# Nanobody mutations against a DUF2489 domain-containing protein

The target is a DUF2489 domain-containing protein from Rhodothermales.

Target sequence: MDSVTERARRAESVAVAQAVLLGDLDAVRGAWGLSRLRHDWEAEDDPDFLFMSGVASETDGFPLGPERSHWHPSALARNDAELAEVIAWWDASVREACRRIVDRYGPTVLGPVAR

Starting nanobody, numbered sequentially along the chain: QVQLQESGGGLVQAGDSLRLSCTTSGSTFSDYVMGWFRQAPGEEREFGASIYSPDLIKYADSVKGRFTISRDNAKNTVYLQMNSLKAEDTAVYYCAAKPFGSRSPGRNYAYWGQGTQVTVSS

This is the structural model for those sequences.
């Protein structure tokens, strides 16, 4: 994969992980995003991205996208209640992996202070 | 169908270690999340640990740091290494399996072993 794609994947991955850590993105949606971003760069076999793929595959059945409009409101409410429980189940583990991802792939913009 | 057989239970002293094994029948063992649950007398069965792969492991807070789950797909076997055992770890331990990708991690365990007794005396 060319270096432009690799830099984009790196930047996007760090952004998603940071969003999870800030509480702007829940653990399940974060895992889905990082799972898709794993491919075609050095993260392909990264244990933390593989963990995200596992969480994503375990939660695959939840309606998170436009397909939600085809669900009866009461069925959707039951699914969303279950989803909240599943998010809570994975939250700590996903956040730990997100911290490691940010540390590993984030820019080293704060090199030695004026040294 | 998946059949599960636990082994390795017994009577030990507080502070001891014990290793449980669970052997499954079937060529699709790698398609399952394997779990260990336990049930003390008069209590509800509780989650202990689960594993799909070395990269997808979960522990209950009560055993984290003392118990280690692992699996050997070539032998169709899941293990639970239990260290620093306490009297409150006394329970029947159950091996369980659920299909990987069945969205709720604490539910949908379809297959259960008969259980193995672990007794920790002080």
């Amino acid at each position: 994969m060319d270096s432009v794609t690799e830099r984009a994947r790196r930047a996007e991955s760090v952004a998603v992980a940071q969003a999870v850590l800030l509480g702007d993105l829940d653990a399940v949606r974060g895992a889905w995003g990082l799972s898709r971003l794993r491919h075609d760069w050095e993260a392909e076999d990264d244990p933390d991205f593989l963990f995200m793929s596992g969480v994503a595959s375990e939660t695959d059945g939840f309606p998170l996208g436009p397909e939600r409009s085809h669900w009866h409101p009461s069925a959707l409410a039951r699914n969303d209640a279950e989803l909240a429980e599943v998010i809570a189940w994975w939250d700590a583990s996903v956040r730990e992996a997100c911290r490691r991802i940010v540390d590993r792939y984030g820019p080293t913009v704060l090199g030695p202070v004026a040294r | 169908q998946v059949q599960l057989q636990e082994s390795g239970g017994g009577l030990v002293q507080a502070g001891d270690s014990l290793r449980l094994s669970c052997t499954t029948s079937g060529s699709t063992f790698s398609d399952y999340v394997m779990g260990w649950f336990r049930q003390a007398p008069g209590e509800e069965r509780e989650f202990g640990a689960s594993i799909y792969s070395p990269d997808l492991i979960k522990y209950a807070d009560s055993v984290k740091g003392r118990f280690t789950i692992s699996r050997d797909n070539a032998k169709n076997t899941v293990y639970l290494q239990m260290n620093s055992l306490k009297a409150e770890d006394t329970a029947v331990y159950y091996c369980a399996a659920k299909p990987f990708g069945s969205r709720s991690p604490g539910r949908n365990y379809a297959y259960w072993g008969q259980g193995t007794q672990v007794t920790v005396s002080s």

All structures and changes in binding described here are computed predictions, not laboratory measurements.

## G101R

The first variant, G101R in the nanobody's CDR3, is a better predicted binder than the starting design. Glycine offers only a backbone hydrogen bond to target E58. Arginine lies against target E58 and D60, hydrogen-bonds to S57 and forms a salt bridge with D60. A long, positive side chain seems well suited to this acidic patch, and the variant becomes the parent sequence.

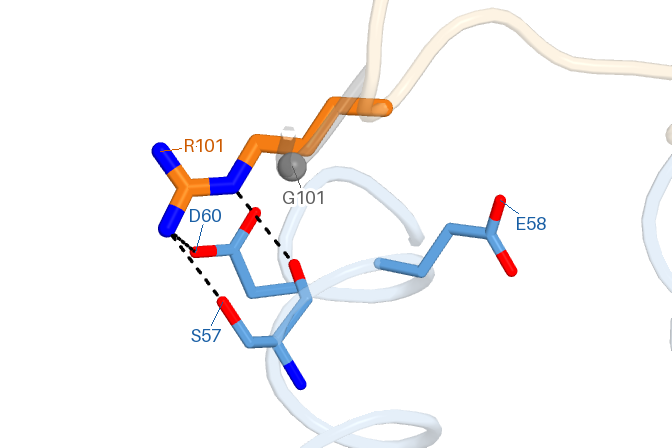
G101R beside target S57, E58 and D60, with the old residue in gray, the new one in orange and the target in blue. Throughout, dashed lines are the polar contacts of just the one model drawn; some don't hold up in repeat predictions, and the text doesn't count them.

## F100I

Next door, F100I has a strongly negative predicted effect. The phenylalanine rests against target S57 and E58, whereas with isoleucine the nanobody cannot be placed reliably. A shorter, branched side chain probably cannot cover the same surface.

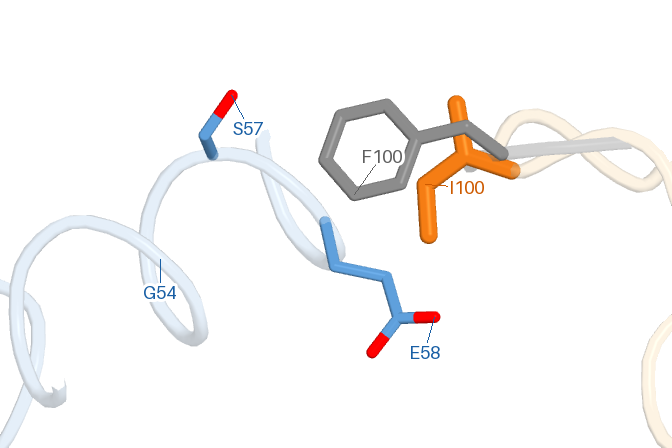
F100I overlaid on the parent's pose, near target G54, S57 and E58.

## V33P

In CDR1, V33P scores far below the parent sequence. Valine only grazes target E58, so its contacts do not explain why the proline complex is poorly defined. Proline may distort the backbone that supports the binding loops.

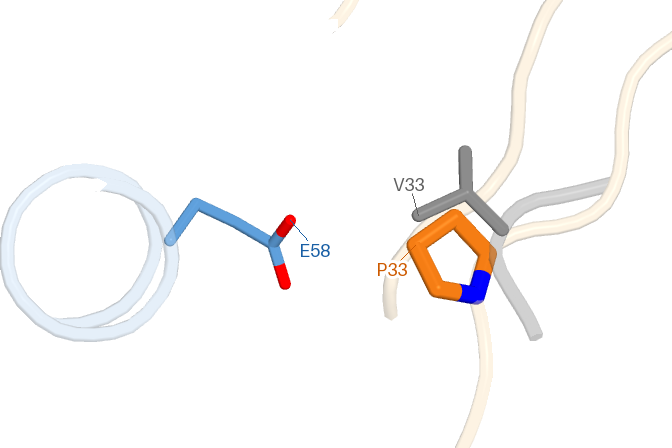
V33P and target E58.

## V33T and S104Q

Pairing V33T in CDR1 with S104Q in CDR3 is expected to hurt badly. In the parent, V33 lies at the edge of target E58 and the serine hydrogen-bonds to target E85; the variant has no dependable binding geometry. Glutamine may be too long here, but the threonine could also be responsible.

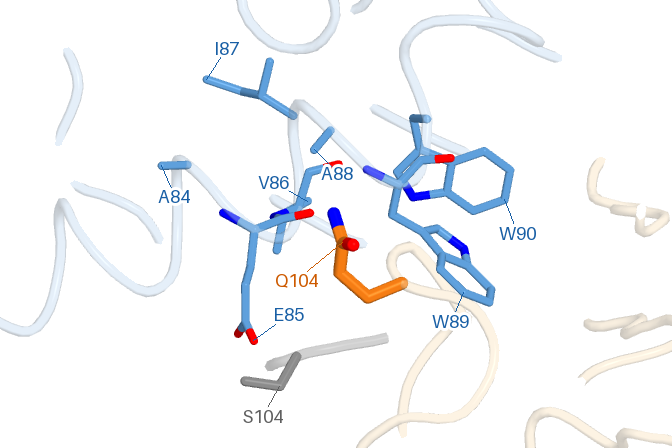
S104Q superimposed on the parent's pose, along target residues A84 to W90.

## K58F and R101Y

Two aromatic mutations, K58F in CDR2 and R101Y in CDR3, give a much poorer predicted binder. The lysine normally lies against target W89 and W90 and hydrogen-bonds to the W89 backbone, while the arginine pairs with target D60. The new side chains can supply neither that hydrogen bond nor that salt bridge, and either loss might explain the uncertain docking.

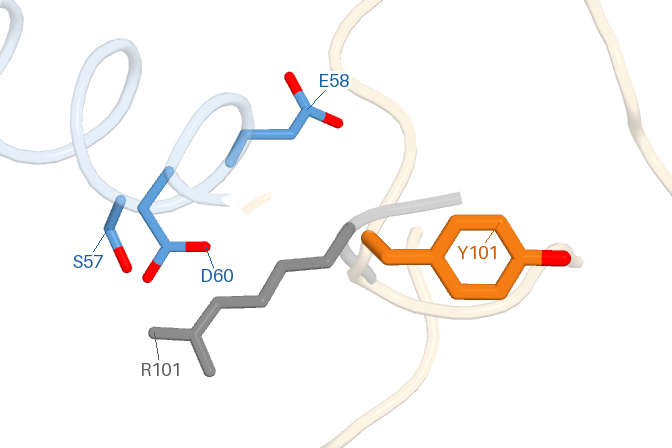
R101Y placed in the parent's pose, beside target S57, E58 and D60.

## I57V and R103E

The predicted effect of I57V in CDR2 with R103E in CDR3 is strongly negative. The isoleucine only brushes target F51 and W90, but the arginine contacts target F62, hydrogen-bonds to N79 and forms a salt bridge with E82. No convincing complex emerges for the variant. Repulsion between the new glutamate and target E82 is a plausible cause, though the pair does not isolate it.

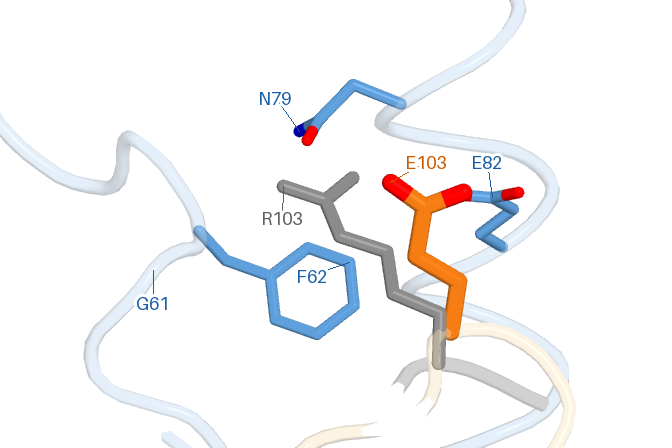
R103E overlaid on the parent's pose, among target G61, F62, N79 and E82.

## R107N

Further along CDR3, R107N scores far below the parent sequence. The arginine forms a salt bridge with target E85, which a short, neutral asparagine cannot reproduce, and the nanobody's placement becomes unreliable. This parent appears to depend on that charge pair.

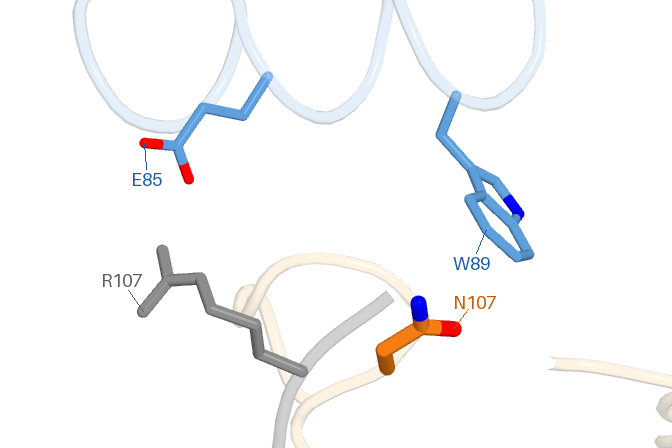
R107N near target E85 and W89.

## R107A

R107A, at the same position, is also expected to hurt badly. The salt bridge to target E85 disappears, and alanine makes no consistent contact in its place. Similar results from two different neutral residues point to the missing arginine as the likely problem.

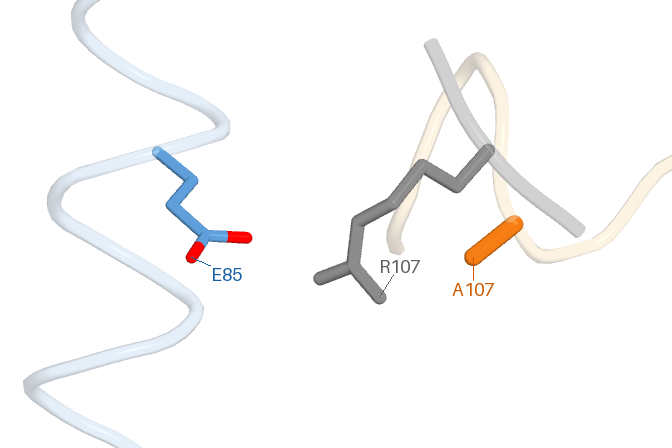
R107A and target E85.

## L56I and G106L

With L56I in CDR2 and G106L in CDR3, the nanobody is a poorer predicted binder. Its L56 nestles among target F51, G54, V55, E58 and W90, whereas isoleucine keeps only the G54 contact. Binder L106 does settle against target W89, which glycine hardly reaches. The lost packing at 56 may outweigh that gain, suggesting that side-chain shape matters alongside hydrophobicity.

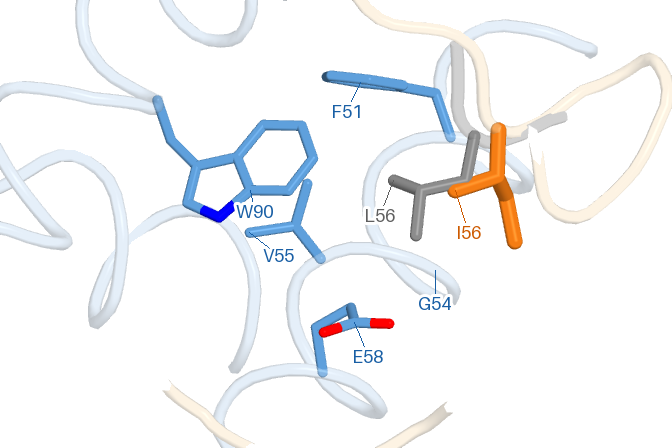
L56I among target F51, G54, V55, E58 and W90.

## R103T

The CDR3 mutation R103T has a large negative predicted effect. Threonine is neutral and probably too short to reach target F62, N79 and E82 as arginine does, and the complex is left ill defined. Simply removing this arginine is therefore costly in the predictions, even without a charge reversal.

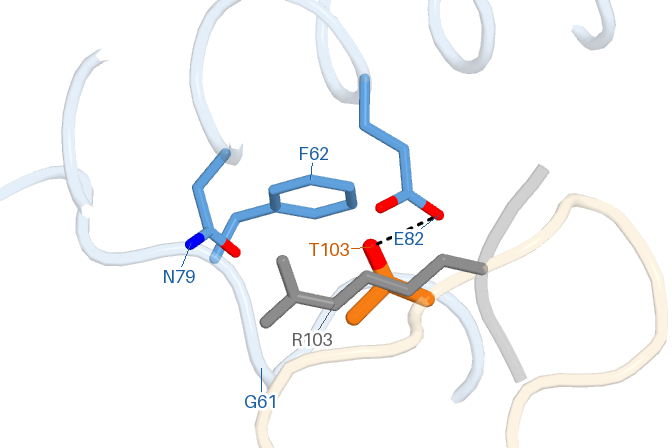
R103T with target G61, F62, N79 and E82.

## K98R and R107N

Together, the CDR3 mutations K98R and R107N score far above the parent sequence. Lysine scarcely reaches target E58, but arginine forms a salt bridge with it, perhaps thanks to its longer reach and broad guanidinium group. Asparagine gives up the salt bridge to target E85 and only skims that residue. Framework D61 also comes close to target E96, a pairing of like charges.

Since R107N alone fares so poorly, K98R makes the difference in that background, possibly by supplying an alternative anchor. Whether N107 is preferable to arginine once R98 is present remains untested. Both mutations pass into the new parent sequence.

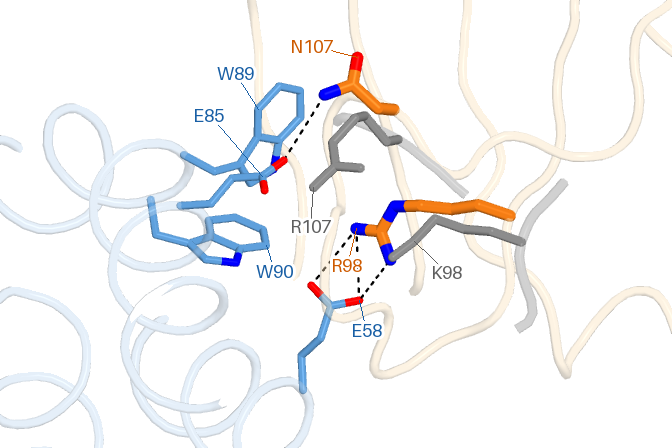
K98R and R107N with target E58, E85, W89 and W90.

## G106Q

G106Q in CDR3 leaves predicted binding essentially unchanged. Glutamine leans on target W89, which glycine only grazes, but the added contact brings no evident benefit. The parent sequence keeps its glycine.

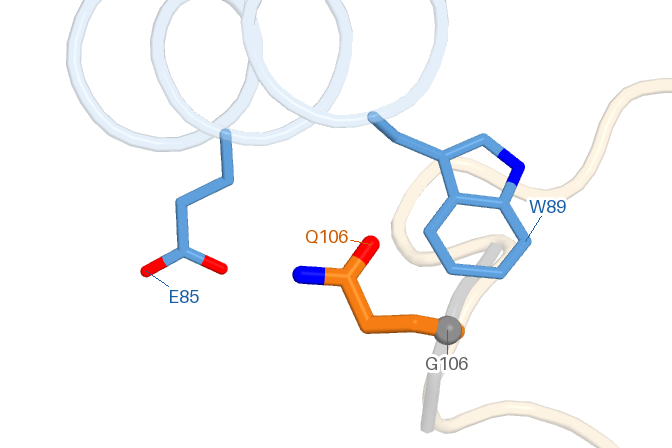
G106Q beside target E85 and W89.

## L56N and S104K

Combining L56N in CDR2 with S104K in CDR3 yields a much poorer predicted binder. Asparagine puts a polar amide where leucine fits against target F51, V55 and W90, and lysine replaces the small serine that hydrogen-bonds to target E85. The variant finds no trustworthy orientation. Lost hydrophobic packing, crowding at 104 or both could be responsible.

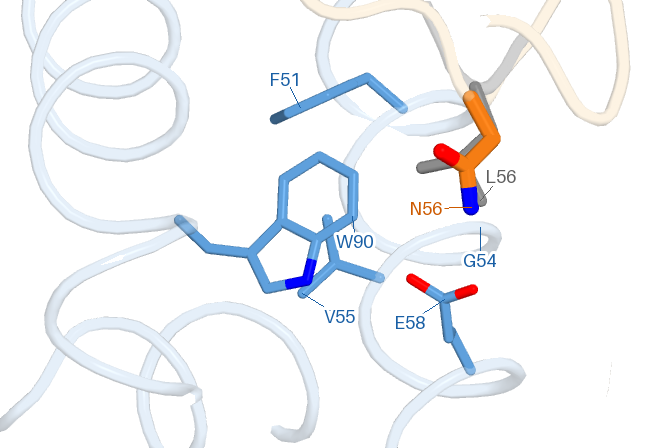
L56N superimposed on the parent's pose, among target F51, G54, V55, E58 and W90.

## F100R and R101N

The adjacent CDR3 mutations F100R and R101N are expected to hurt. Binder R100 trades the ring's packing for a hydrogen bond to target S57 and a salt bridge with E58. Binder N101 retains the contacts with target E58 but loses the D60 salt bridge and the hydrogen bond to the S57 backbone. Binder P105 also loses its packing against target V86. The new polar contacts apparently do not repay these losses.

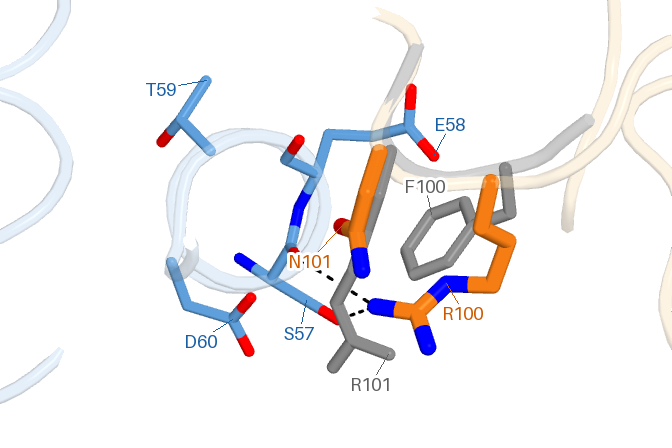
F100R and R101N along target S57, E58, T59 and D60.

## K58I

In CDR2, K58I scores far below the parent sequence. Lysine lays its aliphatic stem against target W89 and W90 and hydrogen-bonds to the W89 backbone; with isoleucine, the binding mode is uncertain. Hydrophobicity alone seems insufficient, and the site probably needs lysine's length or its polar tip too.

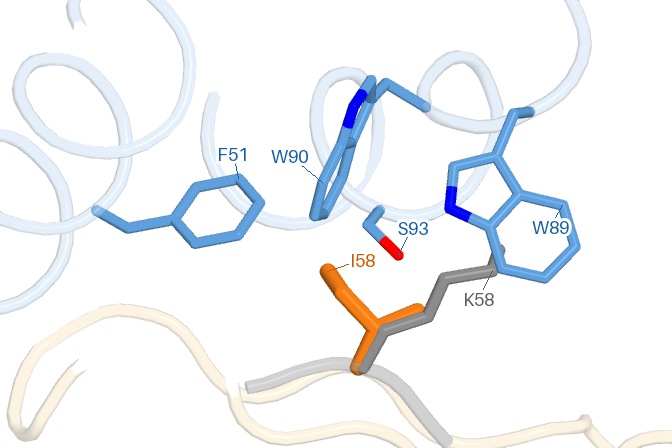
K58I placed in the parent's pose, near target F51, W89, W90 and S93.

## L56D and S102P

For L56D in CDR2 with S102P in CDR3, the predicted effect is strongly negative. Aspartate would bring a charge into the leucine's largely hydrophobic site by target F51, V55 and W90. The serine makes only glancing contact with target V86, but proline could reshape the loop between binder R101 and R103. No reliable complex is predicted, and the two effects cannot be separated.

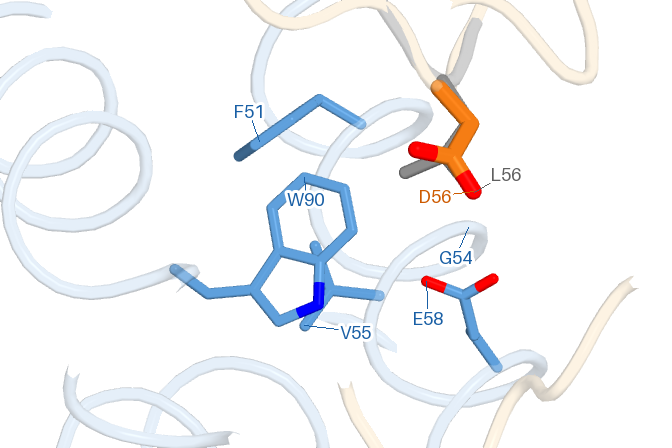
L56D overlaid on the parent's pose, among target F51, G54, V55, E58 and W90.

## G101R, K98R and R107N together

The best design carries G101R, K98R and R107N. It is a far better predicted binder than the starting nanobody, and its interface is modelled with confidence.

Final sequence: QVQLQESGGGLVQAGDSLRLSCTTSGSTFSDYVMGWFRQAPGEEREFGASIYSPDLIKYADSVKGRFTISRDNAKNTVYLQMNSLKAEDTAVYYCAARPFRSRSPGNNYAYWGQGTQVTVSS

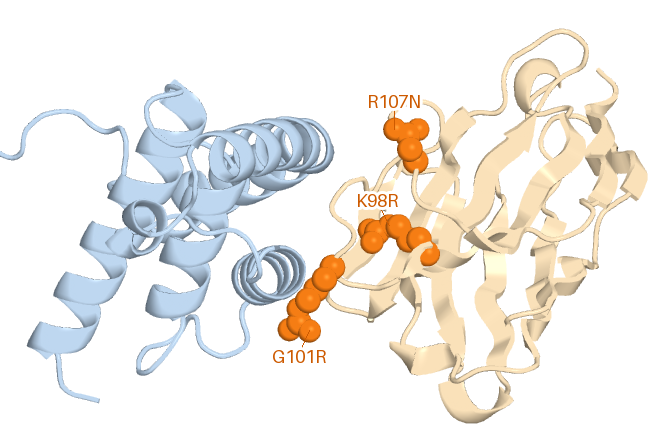
The final complex, with the target in pale blue, the nanobody in pale orange and the side chains changed by K98R, G101R and R107N as orange spheres.

## What this target wants from a binder

The predictions favor CDR3 arginines directed at the target's acidic residues: R98 to E58, R101 to D60 and R103 to E82. Placement seems to matter as much as charge, since F100R with R101N scores lower at the same net charge. Binder R107 can be given up alongside K98R, but losing it alone is costly.

The target's hydrophobic surface appears to favor leucine at binder position 56, against F51, V55 and W90, and lysine at binder position 58, against W89 and W90. Phenylalanine is preferred to isoleucine at binder position 100. In the final model, binder F47 and P105 also cover target W89, binder S104 hydrogen-bonds to target E85, and binder K64 pairs with target E96, though none of these is tested individually.

The predictions argue against shorter, branched replacements at binder positions 58, 100 and 103, and against proline at 33. Less certainly, because the evidence comes from paired mutations, they also disfavor polar or differently branched residues at 56 and long side chains at 104.